# Shaping a nanobody against a Cupriavidus EnvC family protein

The target is a murein hydrolase activator of the EnvC family from an unclassified Cupriavidus. Its site combines strands bearing hydrophobic and basic side chains with loops rich in charged and polar residues.

Target sequence: SASRPPASSIRLQWPADGRVTAGFSPPASKGLSIAVPANGTVRAAAAGRAIHVGNLRGYGMLVIVKHSDDWLTVYGNLDQPLVTEGAQVSAGQDVGRMGASPSELHFEVRGNGKPVDPAAYLPSRG

Starting nanobody (VHH): QVQLVETGGGLVQPGGSLRLSCTASGFREDFNLMTWYRQAPGKQRELVAVISLRTGKKNYTDSVRGRFTISRDNTKNMVYLQMNSLKPEDTAVYYCNVILEESWGQGTQVTVSS

The two are predicted to dock like this:
């Protein structure tokens, strides 16, 4: 139980390839900021259903994917969603596009409604 | 400060119906998404339904789709969860909240048993 691996109930893949520019540090940061090149797309971290697509105060344009009754992922600061509300998504499917300038994806993982450190559920990068 | 008050729970037989009510104060101008979650004994809290207060769009977890309806009444500033065809598996404390908000009310108990 002292192992570093993420909880057995969800395994995530990285939603974007860029550098993490800000880590999980609640309450200031409830997720990760991940650099994305101009016009870059972001991908679903696991299969699920897009339960919300739209603007939300404090998050900008946002997609929320439900993976199970216990797990949500949040894809914020998007320029344009690439999925419709209610759609099923596959792991790695494009769910959003960033704007014409380089920017940062805001990525959260929610376990049972609570933000958790996404790094615990993502594969090591190197 | 966000204040969340859930009412309308109770004891019902399988196949019965209940209507839960939610008021949320201290943030109504700042938020446009409301949720219902539930927590059964010994389990973690799980998402049940979402409604946009701005657009009225609704989403549900699969286990309740077709049986539960989330709705709002702008004239009374209320959000509801109409629960039909209730099953013992729906037994839980039900909570309303603003999406992604971490502060929770006391919830309202729903018990489905013969």
């Amino acid at each position: 139980s002292a192992s570093r691996p993420p909880a057995s109930s969800i395994r995530l893949q990285w939603p974007a390839d860029g550098r993490v520019t800000a880590g999980f540090s609640p309450p200031a940061s409830k997720g990760l900021s991940i650099a994305v090149p101009a016009n870059g797309t972001v991908r679903a971290a696991a299969a699920g259903r897009a339960i919300h697509v739209g603007n939300l105060r404090g998050y900008g344009m946002l997609v929320i994917v439900k993976h199970s009754d216990d797990w949500l992922t949040v894809y914020g600061n998007l320029d344009q969603p690439l999925v419709t509300e209610g759609a099923q998504v596959s792991a790695g499917q494009d769910v959003g596009r960033m704007g014409a300038s380089p920017s940062e994806l805001h990525f959260e993982v929610r376990g049972n409604g609570k933000p958790v450190d996404p790094a615990a559920y993502l594969p090591s990068r190197g | 400060q966000v204040q969340l008050v859930e009412t309308g729970g109770g004891l019902v037989q399988p196949g019965g119906s209940l209507r839960l009510s939610c008021t949320a104060s201290g943030f109504r101008e700042d938020f446009n998404l409301m949720t219902w979650y539930r927590q059964a004994p010994g389990k973690q809290r799980e998402l049940v339904a979402v409604i946009s207060l701005r657009t009225g769009k609704k989403n549900y977890t699969d286990s309740v789709r077709g049986r539960f309806t989330i709705s709002r009444d702008n004239t009374k500033n209320m959000v509801y969860l109409q629960m039909n065809s209730l099953k013992p598996e729906d037994t839980a404390v039900y909570y309303c909240n603003v999406i992604l908000e971490e502060s929770w009310g006391q919830g309202t108990q729903v018990t489905v048993s013969s």

All structures and binding outcomes here are computed by a model, and none is measured in an assay. Residues are numbered sequentially along each chain, without an antibody numbering scheme. Each candidate carries nanobody mutations and is compared with the reference, the best design so far.

## CDR3 and the hydrophobic patch

The binder's Leu100 rests against target Tyr59, Val74 and Arg110, with a backbone hydrogen bond to Arg110, while its Glu102 forms a salt bridge with target Lys30 and touches Pro115. What does p.Leu100Trp/p.Glu102Met do?

Predicted binding is much weaker, and the nanobody cannot be placed reliably. Tryptophan may crowd the patch and methionine cannot keep the salt bridge, but their effects are not separated.

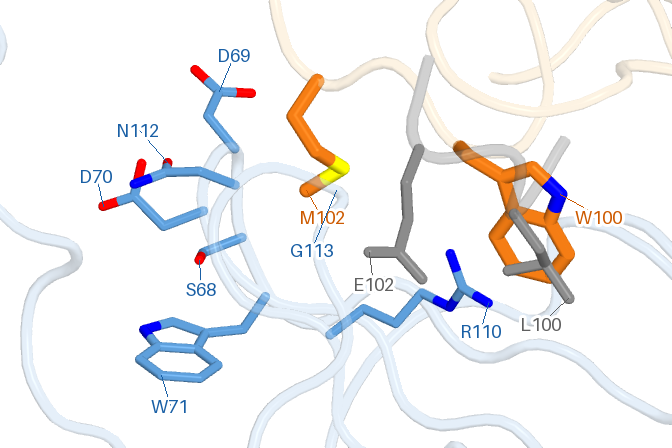
The p.Leu100Trp/p.Glu102Met mutations, with old side chains in gray, new ones in orange and target residues, including Asp69, Trp71 and Arg110, in blue. In every panel, a dashed line is a polar contact in that particular model; the discussion ignores those that don't recur across predictions.

How does a smaller side chain, p.Leu100Val, fare against the same patch?

It is expected to reduce affinity sharply. No dependable complex emerges, perhaps because valine, shorter and branched nearer the backbone, cannot reach the surface that leucine covers.

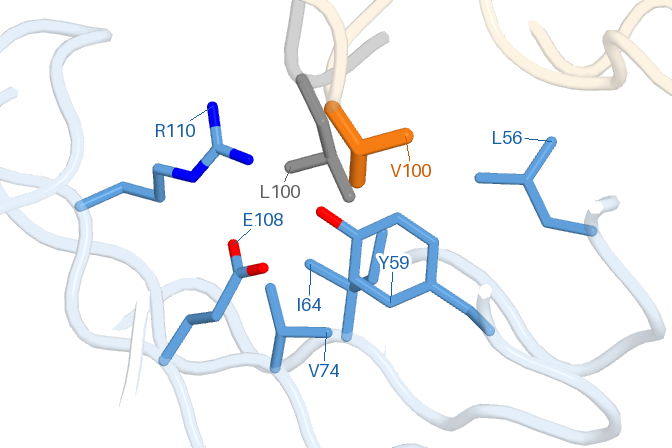
The p.Leu100Val mutation with target Leu56, Tyr59, Val74 and Arg110.

What if p.Leu100Tyr puts an aromatic ring where leucine meets target Tyr59?

This candidate is expected to be a far weaker binder, and its placement is uncertain. Since both smaller and larger residues do poorly, the patch probably selects for shape as well as hydrophobicity. Leu100 stays.

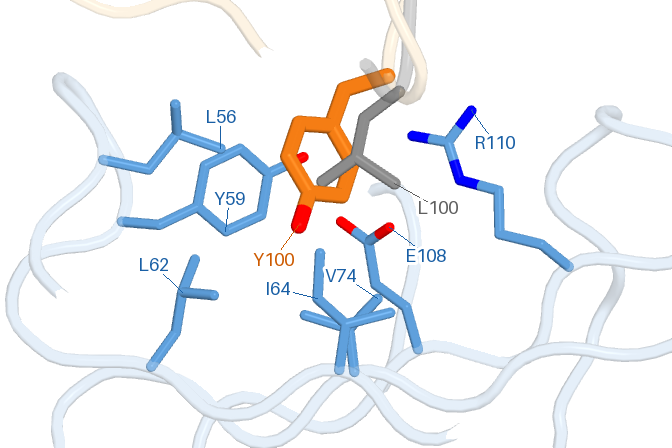
The p.Leu100Tyr mutation with target Tyr59, Ile64, Val74 and Arg110.

## CDR1 and its neighbouring loops

The binder's Asp30 lies against target Arg57 in a salt bridge. What follows from reversing its charge with p.Asp30Arg?

Predicted binding is essentially unchanged, and the reference keeps aspartate. Arg30 makes no lasting contact with the target, which suggests that the bridge contributes little, as is common for charge pairs exposed to water.

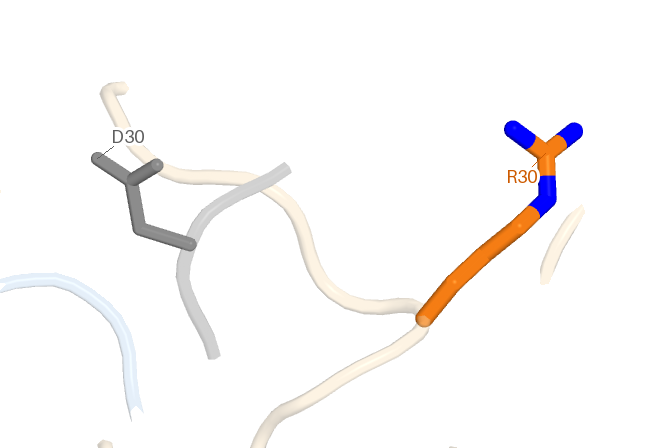
The p.Asp30Arg mutation, with the old binder laid onto the new pose and no target residue near enough to draw.

Binder Leu33 touches target His52 and Leu56, while Asn59 in CDR2 hydrogen-bonds to target Glu85 and the Ile51 backbone. What happens when p.Asp30His/p.Leu33Ile/p.Asn59Gln/p.Glu102Lys changes these along with the partners of target Arg57 and Lys30?

The set is predicted to impair binding severely. His30, Ile33 and Gln59 still touch target Arg57, His52 and Ile51, respectively, but the old polar bonds disappear, and Lys102 only grazes target Pro27 and Lys30. Those losses, with lysine facing lysine, may outweigh a new salt bridge from binder Arg54 to target Glu85.

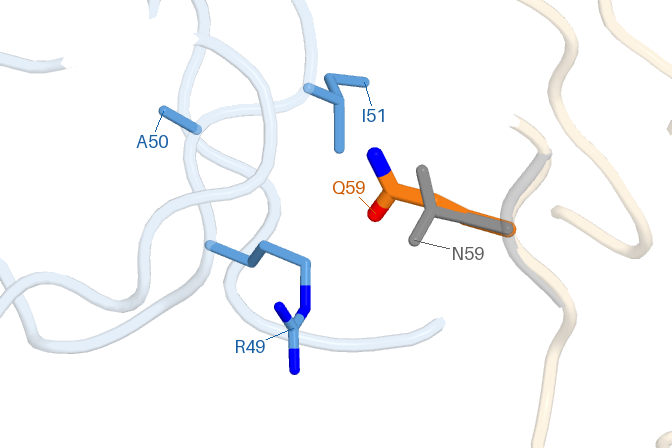
The p.Asn59Gln mutation with target Arg49, Ala50 and Ile51, the old binder laid onto the new pose.

How does p.Asp30Tyr/p.Leu33Tyr/p.Asn59Phe/p.Leu100Gln fare, replacing residues that meet target Arg57, His52, Ile51 and Tyr59, respectively?

It is expected to hurt greatly, and no trustworthy pose is found. Polar glutamine in the hydrophobic patch is a plausible cause, though any of the new rings could contribute.

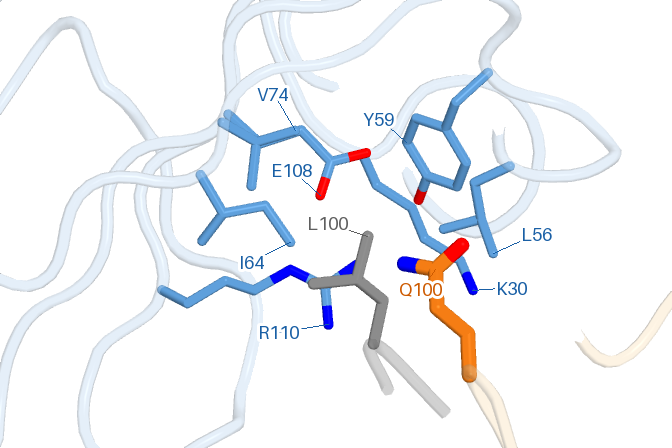
The p.Leu100Gln mutation, laid onto the earlier pose, with target Tyr59, Val74 and Arg110.

What about p.Asp30Val/p.Leu33Tyr, confined to the CDR1 residues that touch target Arg57, His52 and Leu56?

Predicted binding is far weaker, with no settled arrangement of the chains. Because position 30 tolerates even a charge reversal, suspicion falls on the bulk of Tyr33, although this pair cannot prove it.

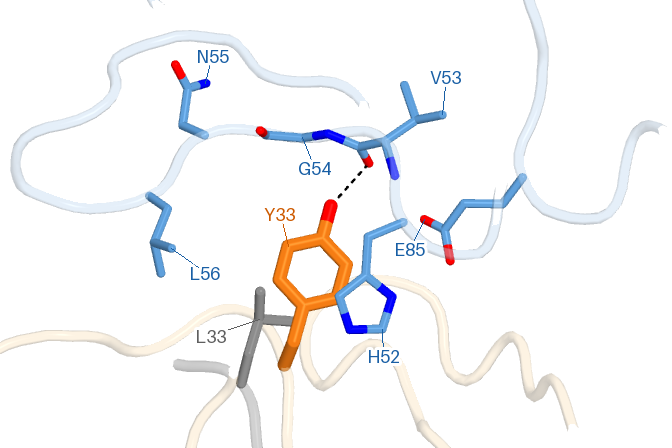
The p.Leu33Tyr mutation with target His52, Asn55, Leu56 and Glu85.

And if p.Leu33Val alone shortens the side chain facing target His52 and Leu56?

This is expected to enhance affinity greatly, and the candidate becomes the reference. Val33 keeps His52 and gives up Leu56, while binder Asn32 gains a hydrogen bond to the target's Asn55 backbone. A compact side chain may let CDR1 settle closer to the strand.

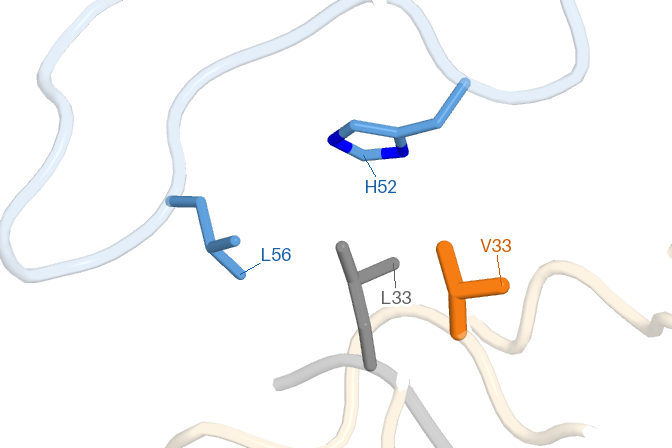
The p.Leu33Val mutation with target His52 and Leu56.

## The patch and its charged surroundings

Binder Leu100 now contacts target Leu56 and Ile64 as well as Tyr59, Val74 and Arg110. What does p.Leu100Glu do beside that arginine?

It is predicted to impair binding heavily, leaving no reliable pose. The cost of burying a carboxylate among hydrophobic residues probably exceeds any attraction to Arg110.

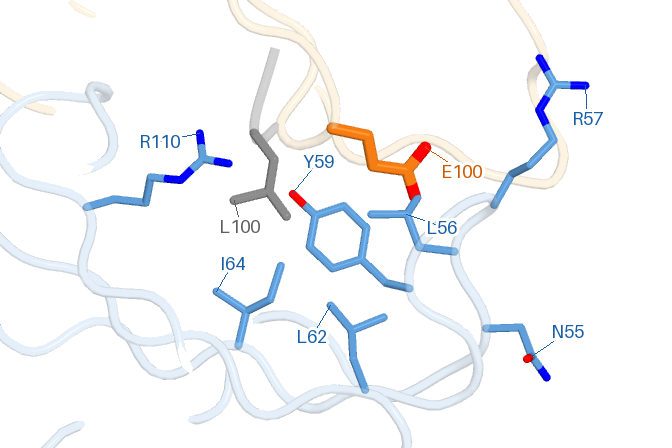
The p.Leu100Glu mutation, laid onto the earlier pose, with target Leu56, Tyr59, Ile64 and Arg110.

In the binder, Phe31 has no stable partner, Asn32 meets target Asn55 and Leu56, Ser52 hydrogen-bonds to target Glu85, and Ile99 touches target Ile64. What is the effect of p.Phe31Asp/p.Asn32Ser/p.Ser52Arg/p.Ile99Leu?

The candidate is expected to be a much weaker binder. Its pose is too uncertain to explain why, though arginine may be too large for the space serine occupies.

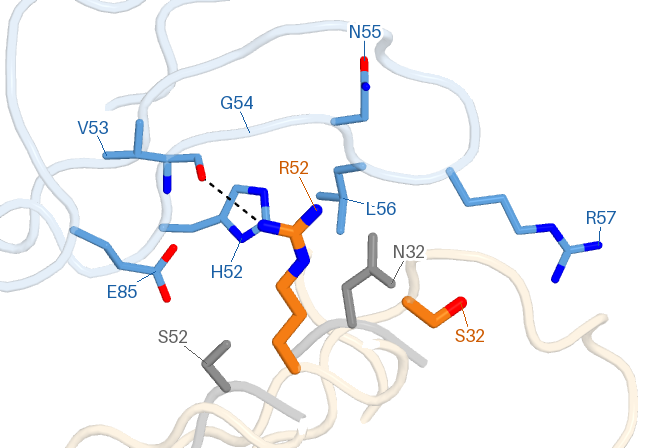
The p.Asn32Ser/p.Ser52Arg mutations with target His52, Asn55, Leu56 and Glu85.

Suppose p.Asn32Asp/p.Glu102Asp adds a charge beside target Asn55 and Leu56 and shortens the acid at target Lys30 and Pro115. What follows?

Predicted binding is stronger, and both mutations enter the reference. Asp102 now bridges to target Arg110 as well as Lys30, and binder Trp104 reaches target Gly113. Asp32 keeps Leu56 but loses the Asn55 bond, and binder Asp30 parts from target Arg57. The shorter acid may sit better between the basic residues, though neither mutation is tested alone.

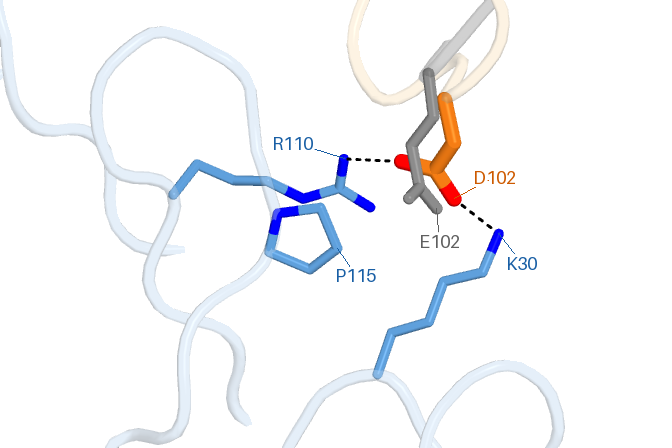
The p.Glu102Asp mutation with target Lys30, Arg110 and Pro115.

## CDR2 and the strand face

Binder Asp30 and Phe31 have no steady partners, while Ser52 hydrogen-bonds to target Glu85 and Lys57 leans on it. How does p.Asp30Glu/p.Phe31Asp/p.Ser52Asp/p.Lys57Gly compare?

It is expected to help, and the whole set is carried forward. Asp52 hydrogen-bonds to target His52, Glu30 stays free, and Asp31 and Gly57 only brush the target. Binder Tyr60 gains a backbone hydrogen bond to target Lys66, and Ile99 reaches target Leu56. Together these gains may offset having Asp52 against the like-charged Glu85.

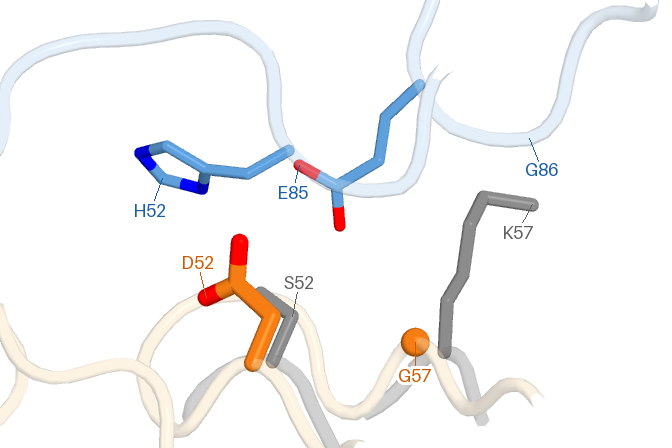
The p.Ser52Asp/p.Lys57Gly mutations with target His52, Glu85 and Gly86.

Binder Arg28 makes no lasting contact, Val50 touches target Ile51, Thr55 hydrogen-bonds to target Glu85, and Leu100 fills the patch. What does p.Arg28Leu/p.Val50Ile/p.Thr55Arg/p.Leu100Ala do?

It is expected to reduce affinity substantially. Leu28 remains free, Ile50 keeps Ile51, and Arg55 bonds to the target's Val53 backbone instead. Ala100 forms a backbone hydrogen bond to target Lys30 but retains only Leu56 from the patch, and that lost packing is probably the main cost.

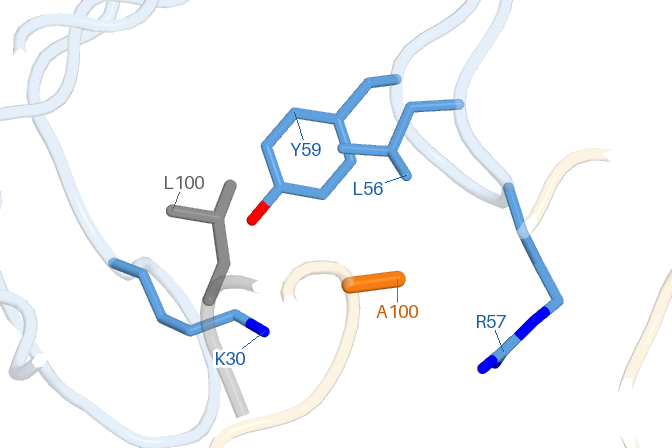
The p.Leu100Ala mutation with target Lys30, Leu56 and Tyr59, the old binder laid onto the new pose.

With binder Leu100 spanning the patch from target Leu56 to Arg110, how does p.Leu100Tyr fare in the present reference?

Predicted binding is again much weaker. The nanobody adopts a different pose, in which tyrosine meets target Ile64, Leu72, Val74 and Arg110 but loses Leu56, Tyr59 and the backbone bond. The ring apparently cannot fit without displacing the binder.

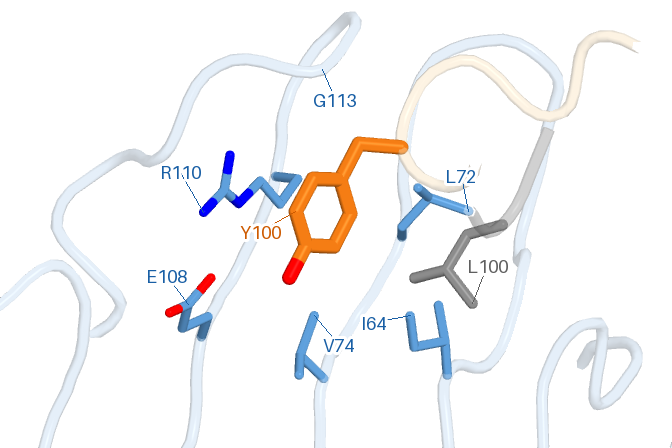
The p.Leu100Tyr mutation with target Ile64, Leu72, Val74 and Arg110, the old binder laid onto the new pose.

Binder Val50 and Asn59 both touch target Ile51, and Asn59 now hydrogen-bonds to target Lys66. What comes of p.Val50Ile/p.Asn59Asp?

The pair is expected to hurt. Ile50 keeps Ile51, while Asp59 leaves it for salt bridges with target Arg49 and Lys66. The contacts alone do not explain the result, but the bridges may not repay the cost of stripping water from the charges.

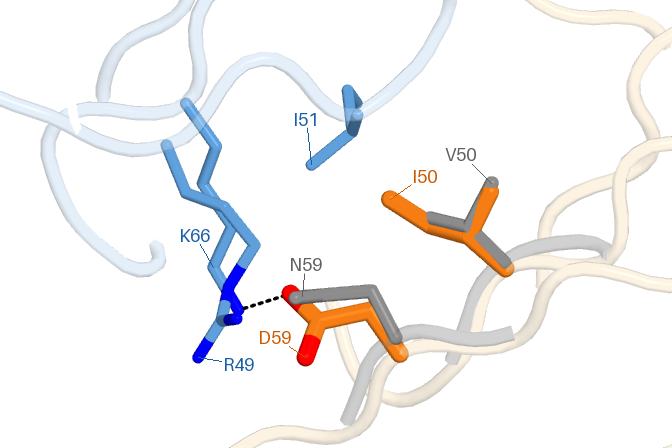
The p.Val50Ile/p.Asn59Asp mutations with target Arg49, Ile51 and Lys66.

In CDR3, Ile99 sits against target Leu56 and Ile64. What happens when p.Ile99Leu moves its branch point?

This candidate is expected to be a weaker binder. Leu99 keeps only Ile64, binder Val50 leaves target Ile51, and Asp102 loses its packing against target Lys30 and its bridge to Arg110. Isoleucine's shape therefore seems to help position other parts of the interface.

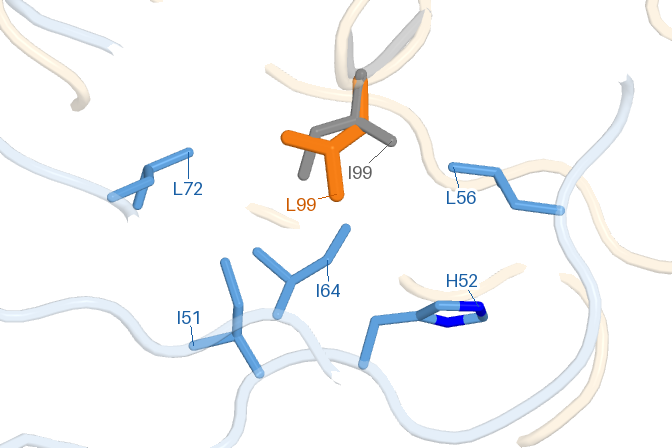
The p.Ile99Leu mutation with target Ile51, Leu56 and Ile64.

Binder Val33 touches target His52, and Thr55 hydrogen-bonds to target Glu85. What does p.Val33Asn/p.Thr55Tyr bring?

It is predicted to impair binding greatly, with no credible pose. Asparagine may spoil a small hydrophobic contact, or tyrosine may be too long to keep threonine's bond.

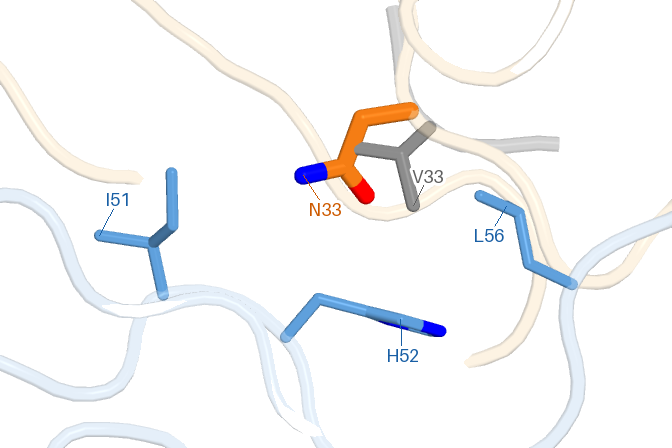
The p.Val33Asn mutation, laid onto the earlier pose, with target Ile51, His52 and Leu56.

## The whole interface

The best design carries p.Asp30Glu/p.Phe31Asp/p.Asn32Asp/p.Leu33Val/p.Ser52Asp/p.Lys57Gly/p.Glu102Asp. It is expected to be a far stronger binder than the starting nanobody, and its interface is modelled with confidence.

Final sequence: QVQLVETGGGLVQPGGSLRLSCTASGFREEDDVMTWYRQAPGKQRELVAVIDLRTGGKNYTDSVRGRFTISRDNTKNMVYLQMNSLKPEDTAVYYCNVILEDSWGQGTQVTVSS

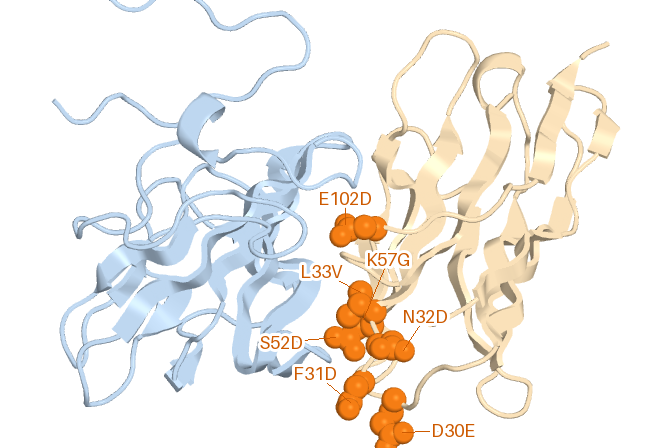
The final complex, with the target in pale blue, the binder in pale orange and side chains that differ from the start as orange spheres.

The predictions favor a CDR3 with Leu100 on the target's Leu56, Tyr59, Ile64, Val74 and Arg110, and Ile99 beside it. In CDR1 they favor a small hydrophobic valine at position 33, against target His52. The unchanged framework adds backbone hydrogen bonds from Arg45, Leu47 and Tyr60 to target Asn112, Asp69 and Lys66, respectively.

Around this core, the favored design uses short polar side chains: Asp102 between target Lys30 and Arg110, Asp52 at target His52, Thr55 at target Glu85 and Asn59 at target Ile51 and Lys66. These preferences are less certain, since those positions change only in combinations, while binder position 30 appears to matter little. The predictions argue against resizing or charging Leu100, shifting the branch of Ile99, and probably placing bulky or polar residues at position 33. They also give no reason to trade close packing for extra salt bridges.